How do you grip a protein surface where greasy side chains, exposed backbone and charges of both signs lie side by side? A binder has to cover the nonpolar parts while finding a partner for each polar group it buries. That was the problem posed to a nanobody by this site on an ATP-dependent zinc protease from Nevskiaceae. All the structures and outcomes here were computed, and none was measured.

The target: MVLPALGWREWVSLPGLGIRQIKAKVDTGARTSAIHAVRIERPSPKRVRFAVRPLQKSTEEIWCEAELIDERWVSDSGGHRELRPVIHTPLILGPHRWQIEVTLTARDNMLFRMLLGRTALEDRYVVDPAASFLMGKRK

The starting nanobody: QVQLVESGGGLVRTGGSLRLSCAASGSSSDFANFKWYRQAPGLQREWIATIQPYGYVSYASSVEGRFTGSRENEETVYLYLNNLEPEDTAVYYCEVFGALTVDVYWGQGTQVTVSS

The two are predicted to dock like this:
């Protein structure tokens, strides 16, 4: 069986969040995917509302709302822990569409607004660390 | 299929106002975000506003305070252009994102010309 390859970074869509394109880093060091949110709000115990700046060279903010599935402690590579909201949302990567679990982080990653963790990728892709945008270019 | 039609452009004097509209139609009414862009002669296309389904609007700094976006319904948005200056002269384009199809649809544009 041959799995398709991803580059170390890819353009993805998050249609349930109204995000047409966001650049994602493939992060095999992380179990769960993450989205950087510039603001995170809890309008109710079961809902989270958050703003994303999907494009690094744009000031455009997209406000999203989703059901809060969980809150989870997540450790970074430096050992710091952050309590993050967790949501489920559809991901589109190339021709493929499936549900992923995503944490929302307030911690800024200036180069990437989204990280794809192992749970999004396992049994679906292999990663080519020397390639970029194998599943399609920015539209 | 999906069709977008911009309208409301025209010639206006400095300090004047216009209302642009964008109407989407087609086999799907699951339209998420509408966006307004403009392109002046010899310049790159510029994002100016994003209008979300529940009325949130974000603006480029170049137009914030002068332009106001609004959403009438799932298929129609407006852009109110106030205190227009010659540098606002451009073709204004509407874009809509179809949440189900993940397709982007564009209109043909409407010309705005601001005279001294």
């Amino acid at each position: 069986m041959v799995l398709p390859a991803l580059g170390w970074r890819e353009w993805v869509s998050l249609p349930g969040l109204g995000i047409r394109q966001i650049k994602a880093k493939v992060d095999t060091g992380a179990r769960t995917s993450a989205i950087h949110a510039v603001r995170i709000e809890r309008p109710s115990p079961k809902r989270v509302r958050f703003a994303v700046r999907p494009l690094q060279k744009s000031t455009e903010e997209i406000w999203c709302e989703a059901e809060l599935i969980d809150e989870r402690w997540v450790s970074d590579s430096g050992g710091h822990r952050e309590l993050r909201p967790v949501i489920h949302t559809p991901l589109i990567l190339g021709p493929h569409r499936w549900q992923i679990e995503v944490t929302l982080t307030a911690r800024d990653n200036m180069l990437f607004r989204m990280l794809l963790g192992r749970t999004a990728l396992e049994d679906r892709y292999v990663v080519d660390p020397a390639a970029s945008f194998l599943m399609g270019k920015r539209k | 299929q999906v069709q977008l039609v911009e309208s409301g452009g025209g010639l206006v004097r400095t300090g004047g106002s216009l209302r642009l509209s964008c109407a989407a139609s087609g086999s799907s009414s699951d339209f998420a975000n509408f966006k307004w862009y403009r392109q002046a002669p010899g310049l790159q296309r510029e994002w100016i506003a994003t209008i979300q389904p529940y009325g949130y609007v974000s603006y480029a700094s170049s137009v914030e305070g002068r332009f106001t976006g609004s959403r009438e319904n799932e298929e129609t948005v407006y852009l109110y252009l106030n205190n227009l200056e010659p540098e606002d002269t451009a073709v204004y384009y509407c874009e809509v994102f179809g949440a189900l199809t993940v397709d982007v649809y564009w209109g043909q544009g409407t010309q705005v010309t601001v005279s001294s």

Numbering runs sequentially along each chain, with no antibody scheme. Every replacement was made in the nanobody, and each candidate was built from the running best and compared with it.

## Candidate 1

We began in CDR3 with A99F/V102E. A99 grazed the target's P15 and R97, while V102 rested against its P15 and I92. The pair was predicted to be severely damaging, and no reliable pose emerged. Added bulk or a charge on a nonpolar patch could each have been responsible.

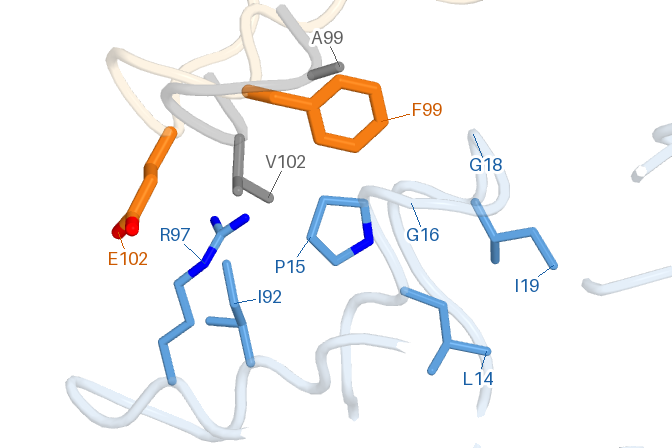
A99F/V102E laid onto the earlier pose near target P15, I92 and R97, with old side chains gray, new ones orange and target residues blue. Each close-up shows one of several predicted models, with close polar atoms joined by dashes; only those that persist from model to model count as bonds in the text.

## Candidate 2

K35Y/V102E paired the same glutamate with a replacement in CDR1, where K35 formed a salt bridge with the target's E60. This too was predicted to be very damaging, with no dependable pose. Tyrosine lacks the positive charge, but V102E may also have contributed.

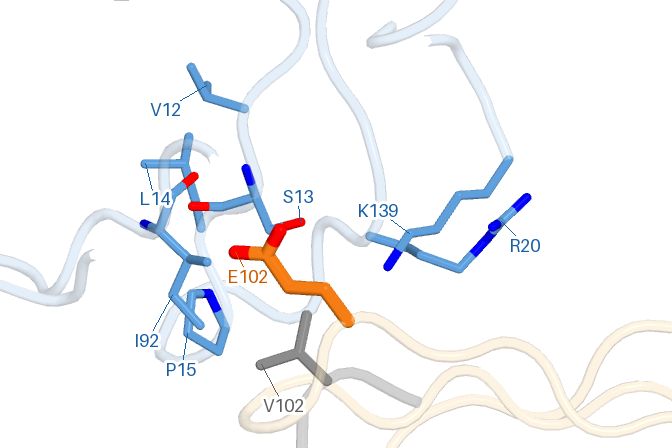
V102E laid onto the earlier pose near target P15 and I92.

## Candidate 3

N33 in CDR1 hydrogen-bonded to the backbone of target G18, and Y56 in CDR2 lay against target W63. Replacing both, as N33D/Y56E, was predicted to be damaging. The pose became uncertain, perhaps from lost aromatic packing or the added negative charge.

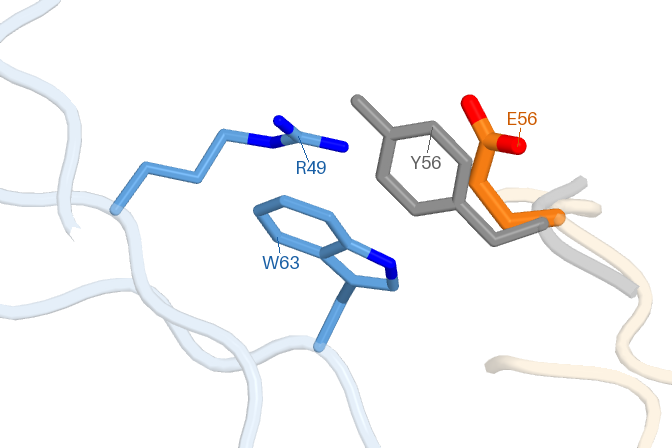
Y56E laid onto the earlier pose beside target R49 and W63.

## Candidate 4

K35H tested the partner of target E60 alone. It was predicted to be severely damaging, leaving no convincing pose. Histidine is shorter than lysine and mostly neutral, so the salt bridge probably mattered.

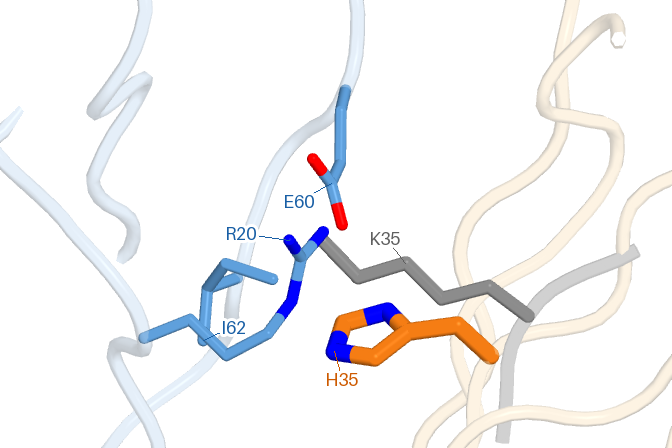
K35H with target R20, E60 and I62.

## Candidate 5

In CDR3, L100 hydrogen-bonded to target R97 through its backbone. L100N was predicted to be advantageous and became the running best. Asparagine kept the same bond, so the contacts did not explain the gain; a polar side chain may simply have suited this spot.

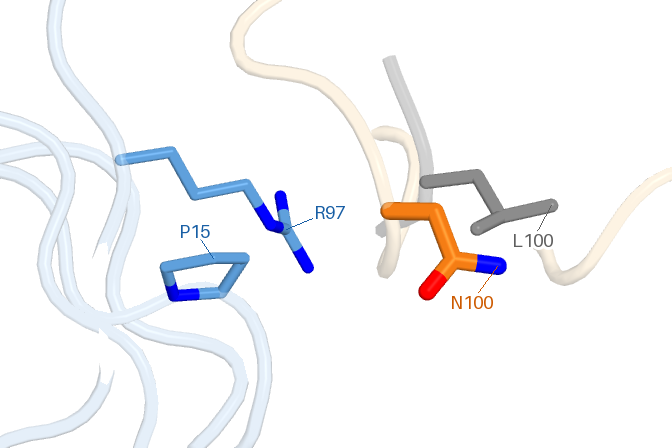
L100N near target P15 and R97.

## Candidate 6

V104W enlarged a CDR3 valine that leaned on target R20. The prediction was heavily damaging, with no trustworthy pose. Tryptophan can stack on arginine, but here it probably lacked room.

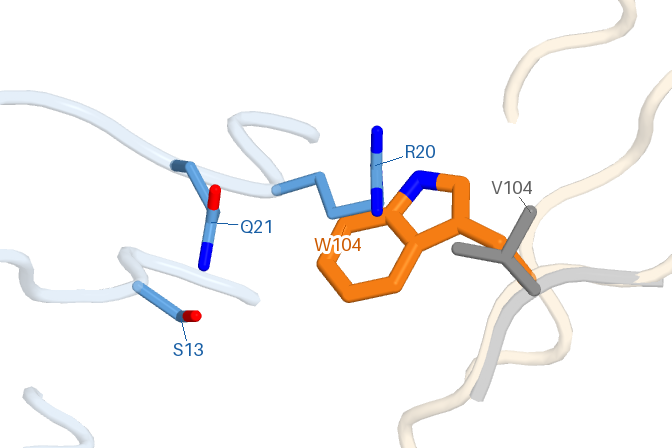
V104W laid onto the earlier pose near target S13, R20 and Q21.

## Candidate 7

Next came A99T/V102G. In the running best, A99 brushed target P15 and G16, and V102 sat against target I92. Together the replacements were predicted to be advantageous, and both were carried forward.

T99 lightly touched target P15 and R97, and G102 only skimmed I92. The new contacts lay elsewhere: the nanobody's Y59 made a backbone hydrogen bond to target T59, and its E95 settled against target R20. The nanobody may have reseated itself, though neither replacement could be credited alone.

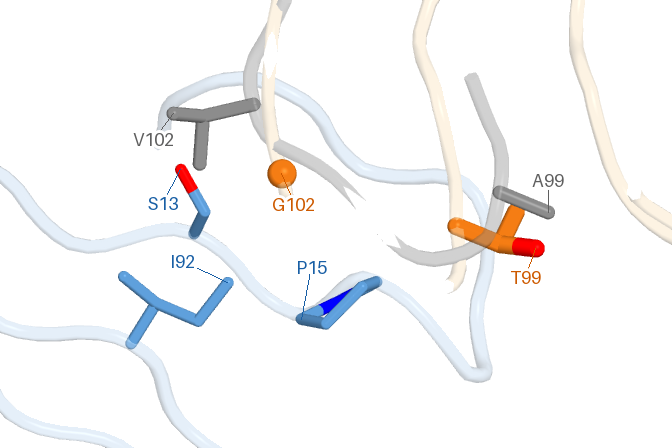
A99T/V102G near target S13, P15 and I92.

## Candidate 8

N33V removed the asparagine that hydrogen-bonded to the backbone of target G18. This was predicted to be advantageous, giving a new running best. Valine packed against G18 instead. Glycine leaves its backbone uncovered, and a compact nonpolar neighbour may have served better than a polar bond that competes with water.

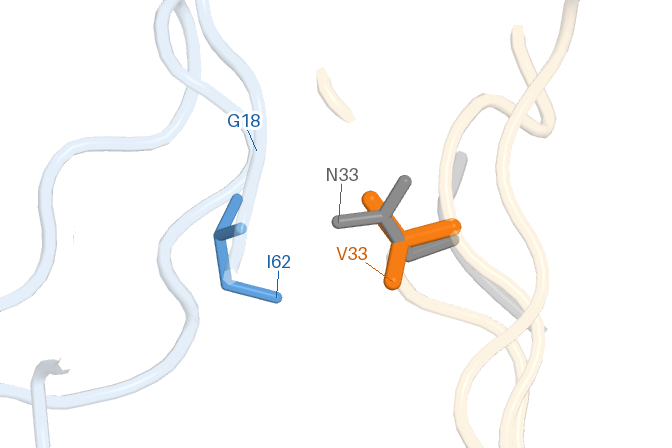
N33V with target G18 and I62.

## Candidate 9

By now E95 in CDR3 both lay against target R20 and formed a salt bridge with it. E95Q was predicted to be severely damaging, and no reliable pose remained. Glutamine has nearly the same shape, which pointed to the charge as the important feature.

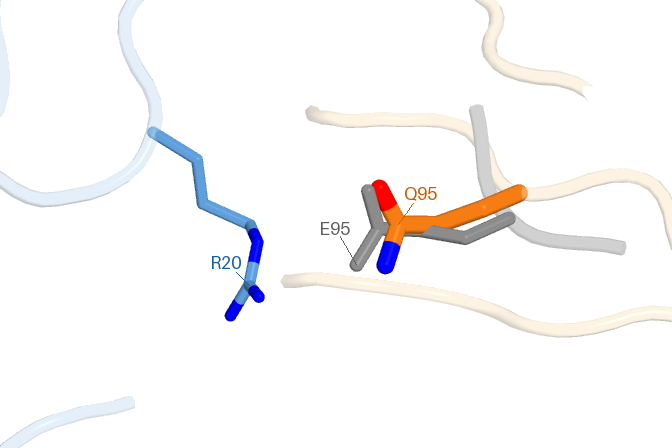
E95Q beside target R20.

## Candidate 10

T101I changed a CDR3 residue that made only glancing contact with target I92 and R97. It was predicted to be very damaging, and the pose could not be resolved. Such faint contacts hardly explained this; isoleucine may have crowded the loop or altered its shape.

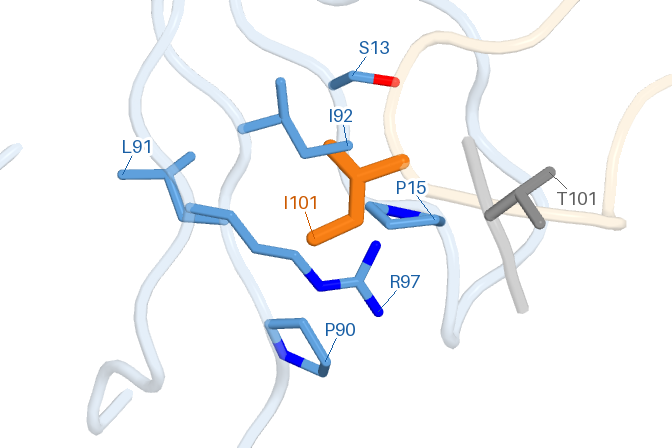
T101I laid onto the earlier pose near target P15, I92 and R97.

## Candidate 11

S58N/G102E touched both CDR2 and CDR3. S58 skimmed target T59, E60 and E61, while G102 skimmed target P15, I92 and R97. Again the prediction was strongly damaging, without a dependable pose. Every candidate carrying E102 had fared badly, but each had another replacement to share the blame.

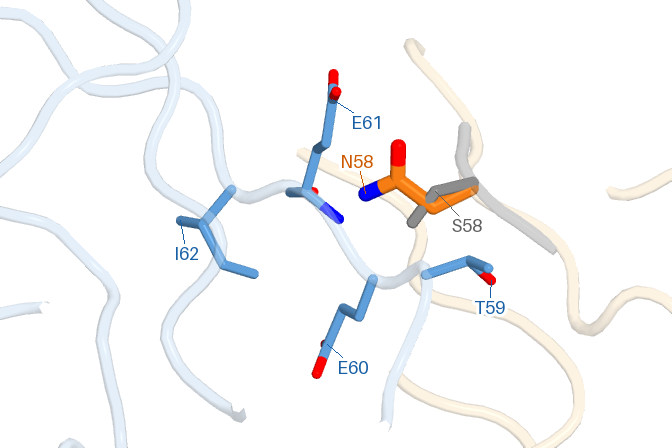
S58N laid onto the earlier pose beside target T59, E60 and E61.

## Candidate 12

G102S changed only that glycine, close to target P15, I92 and R97. Even this small addition was predicted to be severely damaging, with no convincing pose. Since valine had been accommodated earlier, size alone seemed an incomplete explanation. A polar group may have suited the patch poorly, or the loop may have come to depend on glycine's flexibility.

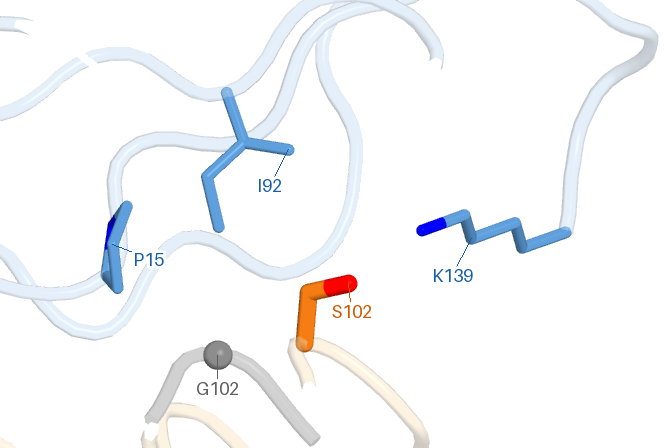
G102S near target P15 and I92.

## Candidate 13

F97 in CDR3 spread its ring across target P15, G18, I19 and R20. F97G was predicted to be heavily damaging, and no settled pose was found. Removing the ring probably emptied the nonpolar centre of the interface.

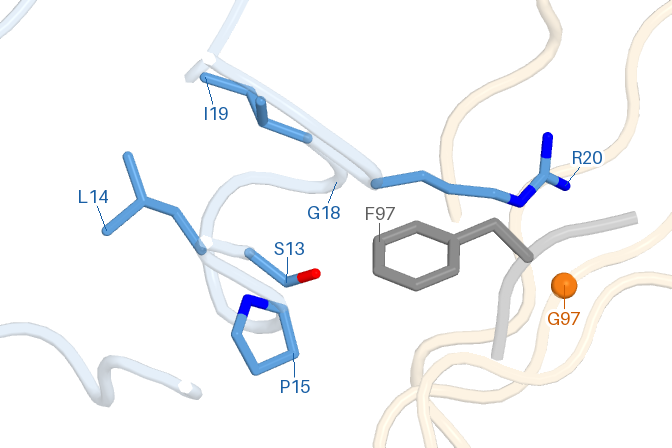
F97G with target P15, G18, I19 and R20.

## Candidate 14

P53R replaced a CDR2 proline that had no lasting contact with the target. It was predicted to be advantageous and joined the running best. The arginine made no lasting contact either, but the nanobody's S58 now packed against target E60. The effect was presumably indirect, through loop shape or longer-range attraction to the target's glutamates.

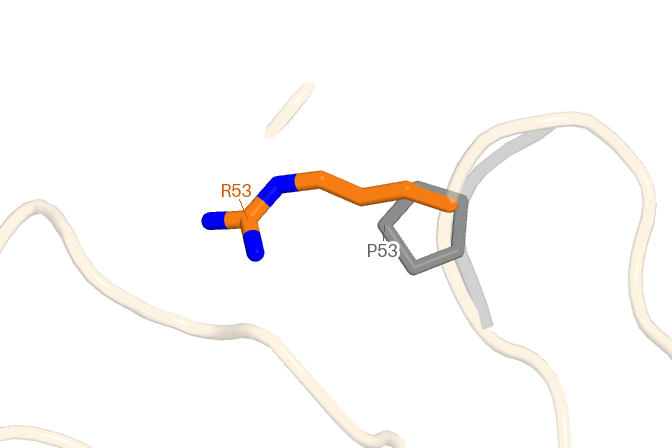
P53R, with no target residue close enough to draw.

## Candidate 15

N100D put a negative charge on the residue whose backbone bonded to target R97. It was predicted to be tolerated, with no real gain, so N100 stayed. The backbone bond persisted and no salt bridge appeared, suggesting that the side chain did little directly.

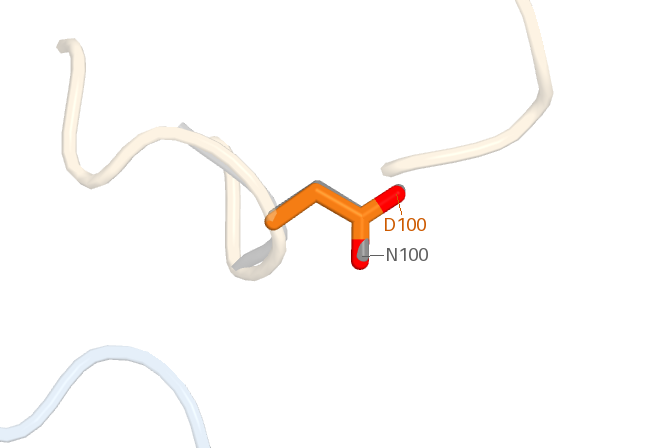
N100D, with no target residue close enough to draw.

## Candidate 16

F31 in CDR1 had no regular partner on the target. F31L was predicted to be neutral and was not kept. Leucine found no partner either, consistent with a position outside the interface.

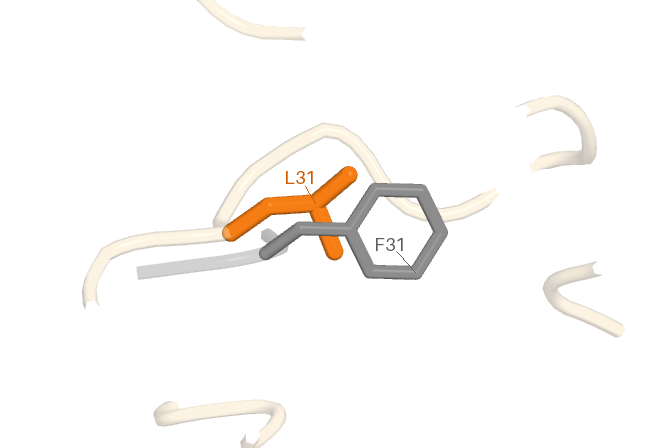
F31L, with no target residue close enough to draw.

## Candidate 17

V57A trimmed a CDR2 residue that made no consistent target contact. The replacement was predicted to be tolerated, and the running best stood. Alanine also stayed clear, so this side chain probably faced away from the site.

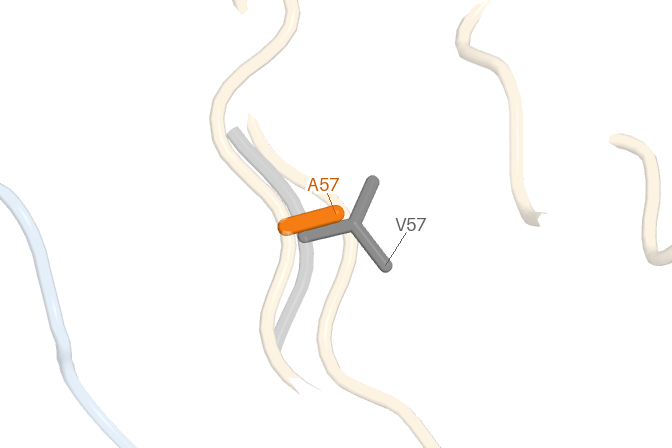
V57A, with no target residue close enough to draw.

## What the site asked for

The best design overall was candidate 14, carrying N33V/P53R/A99T/L100N/V102G. It was predicted to be far better than the start, with a confidently modelled interface.

Its sequence: QVQLVESGGGLVRTGGSLRLSCAASGSSSDFAVFKWYRQAPGLQREWIATIQRYGYVSYASSVEGRFTGSRENEETVYLYLNNLEPEDTAVYYCEVFGTNTGDVYWGQGTQVTVSS

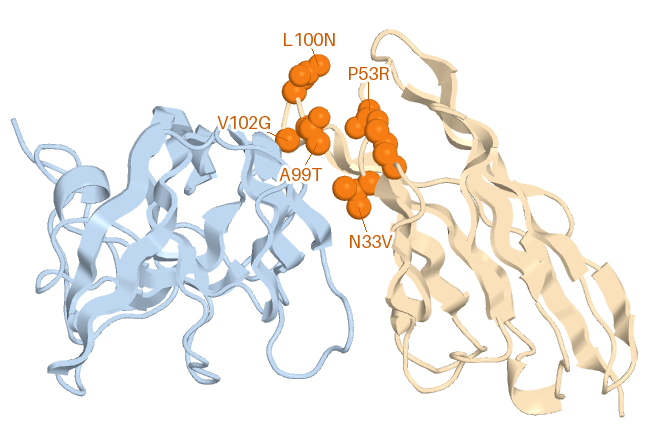
The final complex, with the target pale blue, the nanobody pale orange and side chains that differ from the start as orange spheres.

The predictions favored a nonpolar centre supported by matched charges. The nanobody's F97 covered target P15, G18, I19 and R20, with compact valines at 33 and 104 against G18 and R20. Its K35 supplied the positive charge for target E60, and its E95 the negative charge for target R20.

Alongside, the nanobody's W47, T50, Q52, S58 and Y59 gripped the target's T59 to W63 stretch through packing and hydrogen bonds, while its Y56 met target R49 and W63. None of these was tested alone.

In the nanobody's CDR3, the predictions favored threonine at 99 together with glycine at 102, and asparagine or aspartate at 100, whose backbone held target R97. Arginine was preferred to proline at 53, while 31 and 57 accepted smaller nonpolar residues. They argued against neutralizing either salt bridge, removing the ring at 97, adding bulk at 101 or 104, or putting a polar side chain at 102.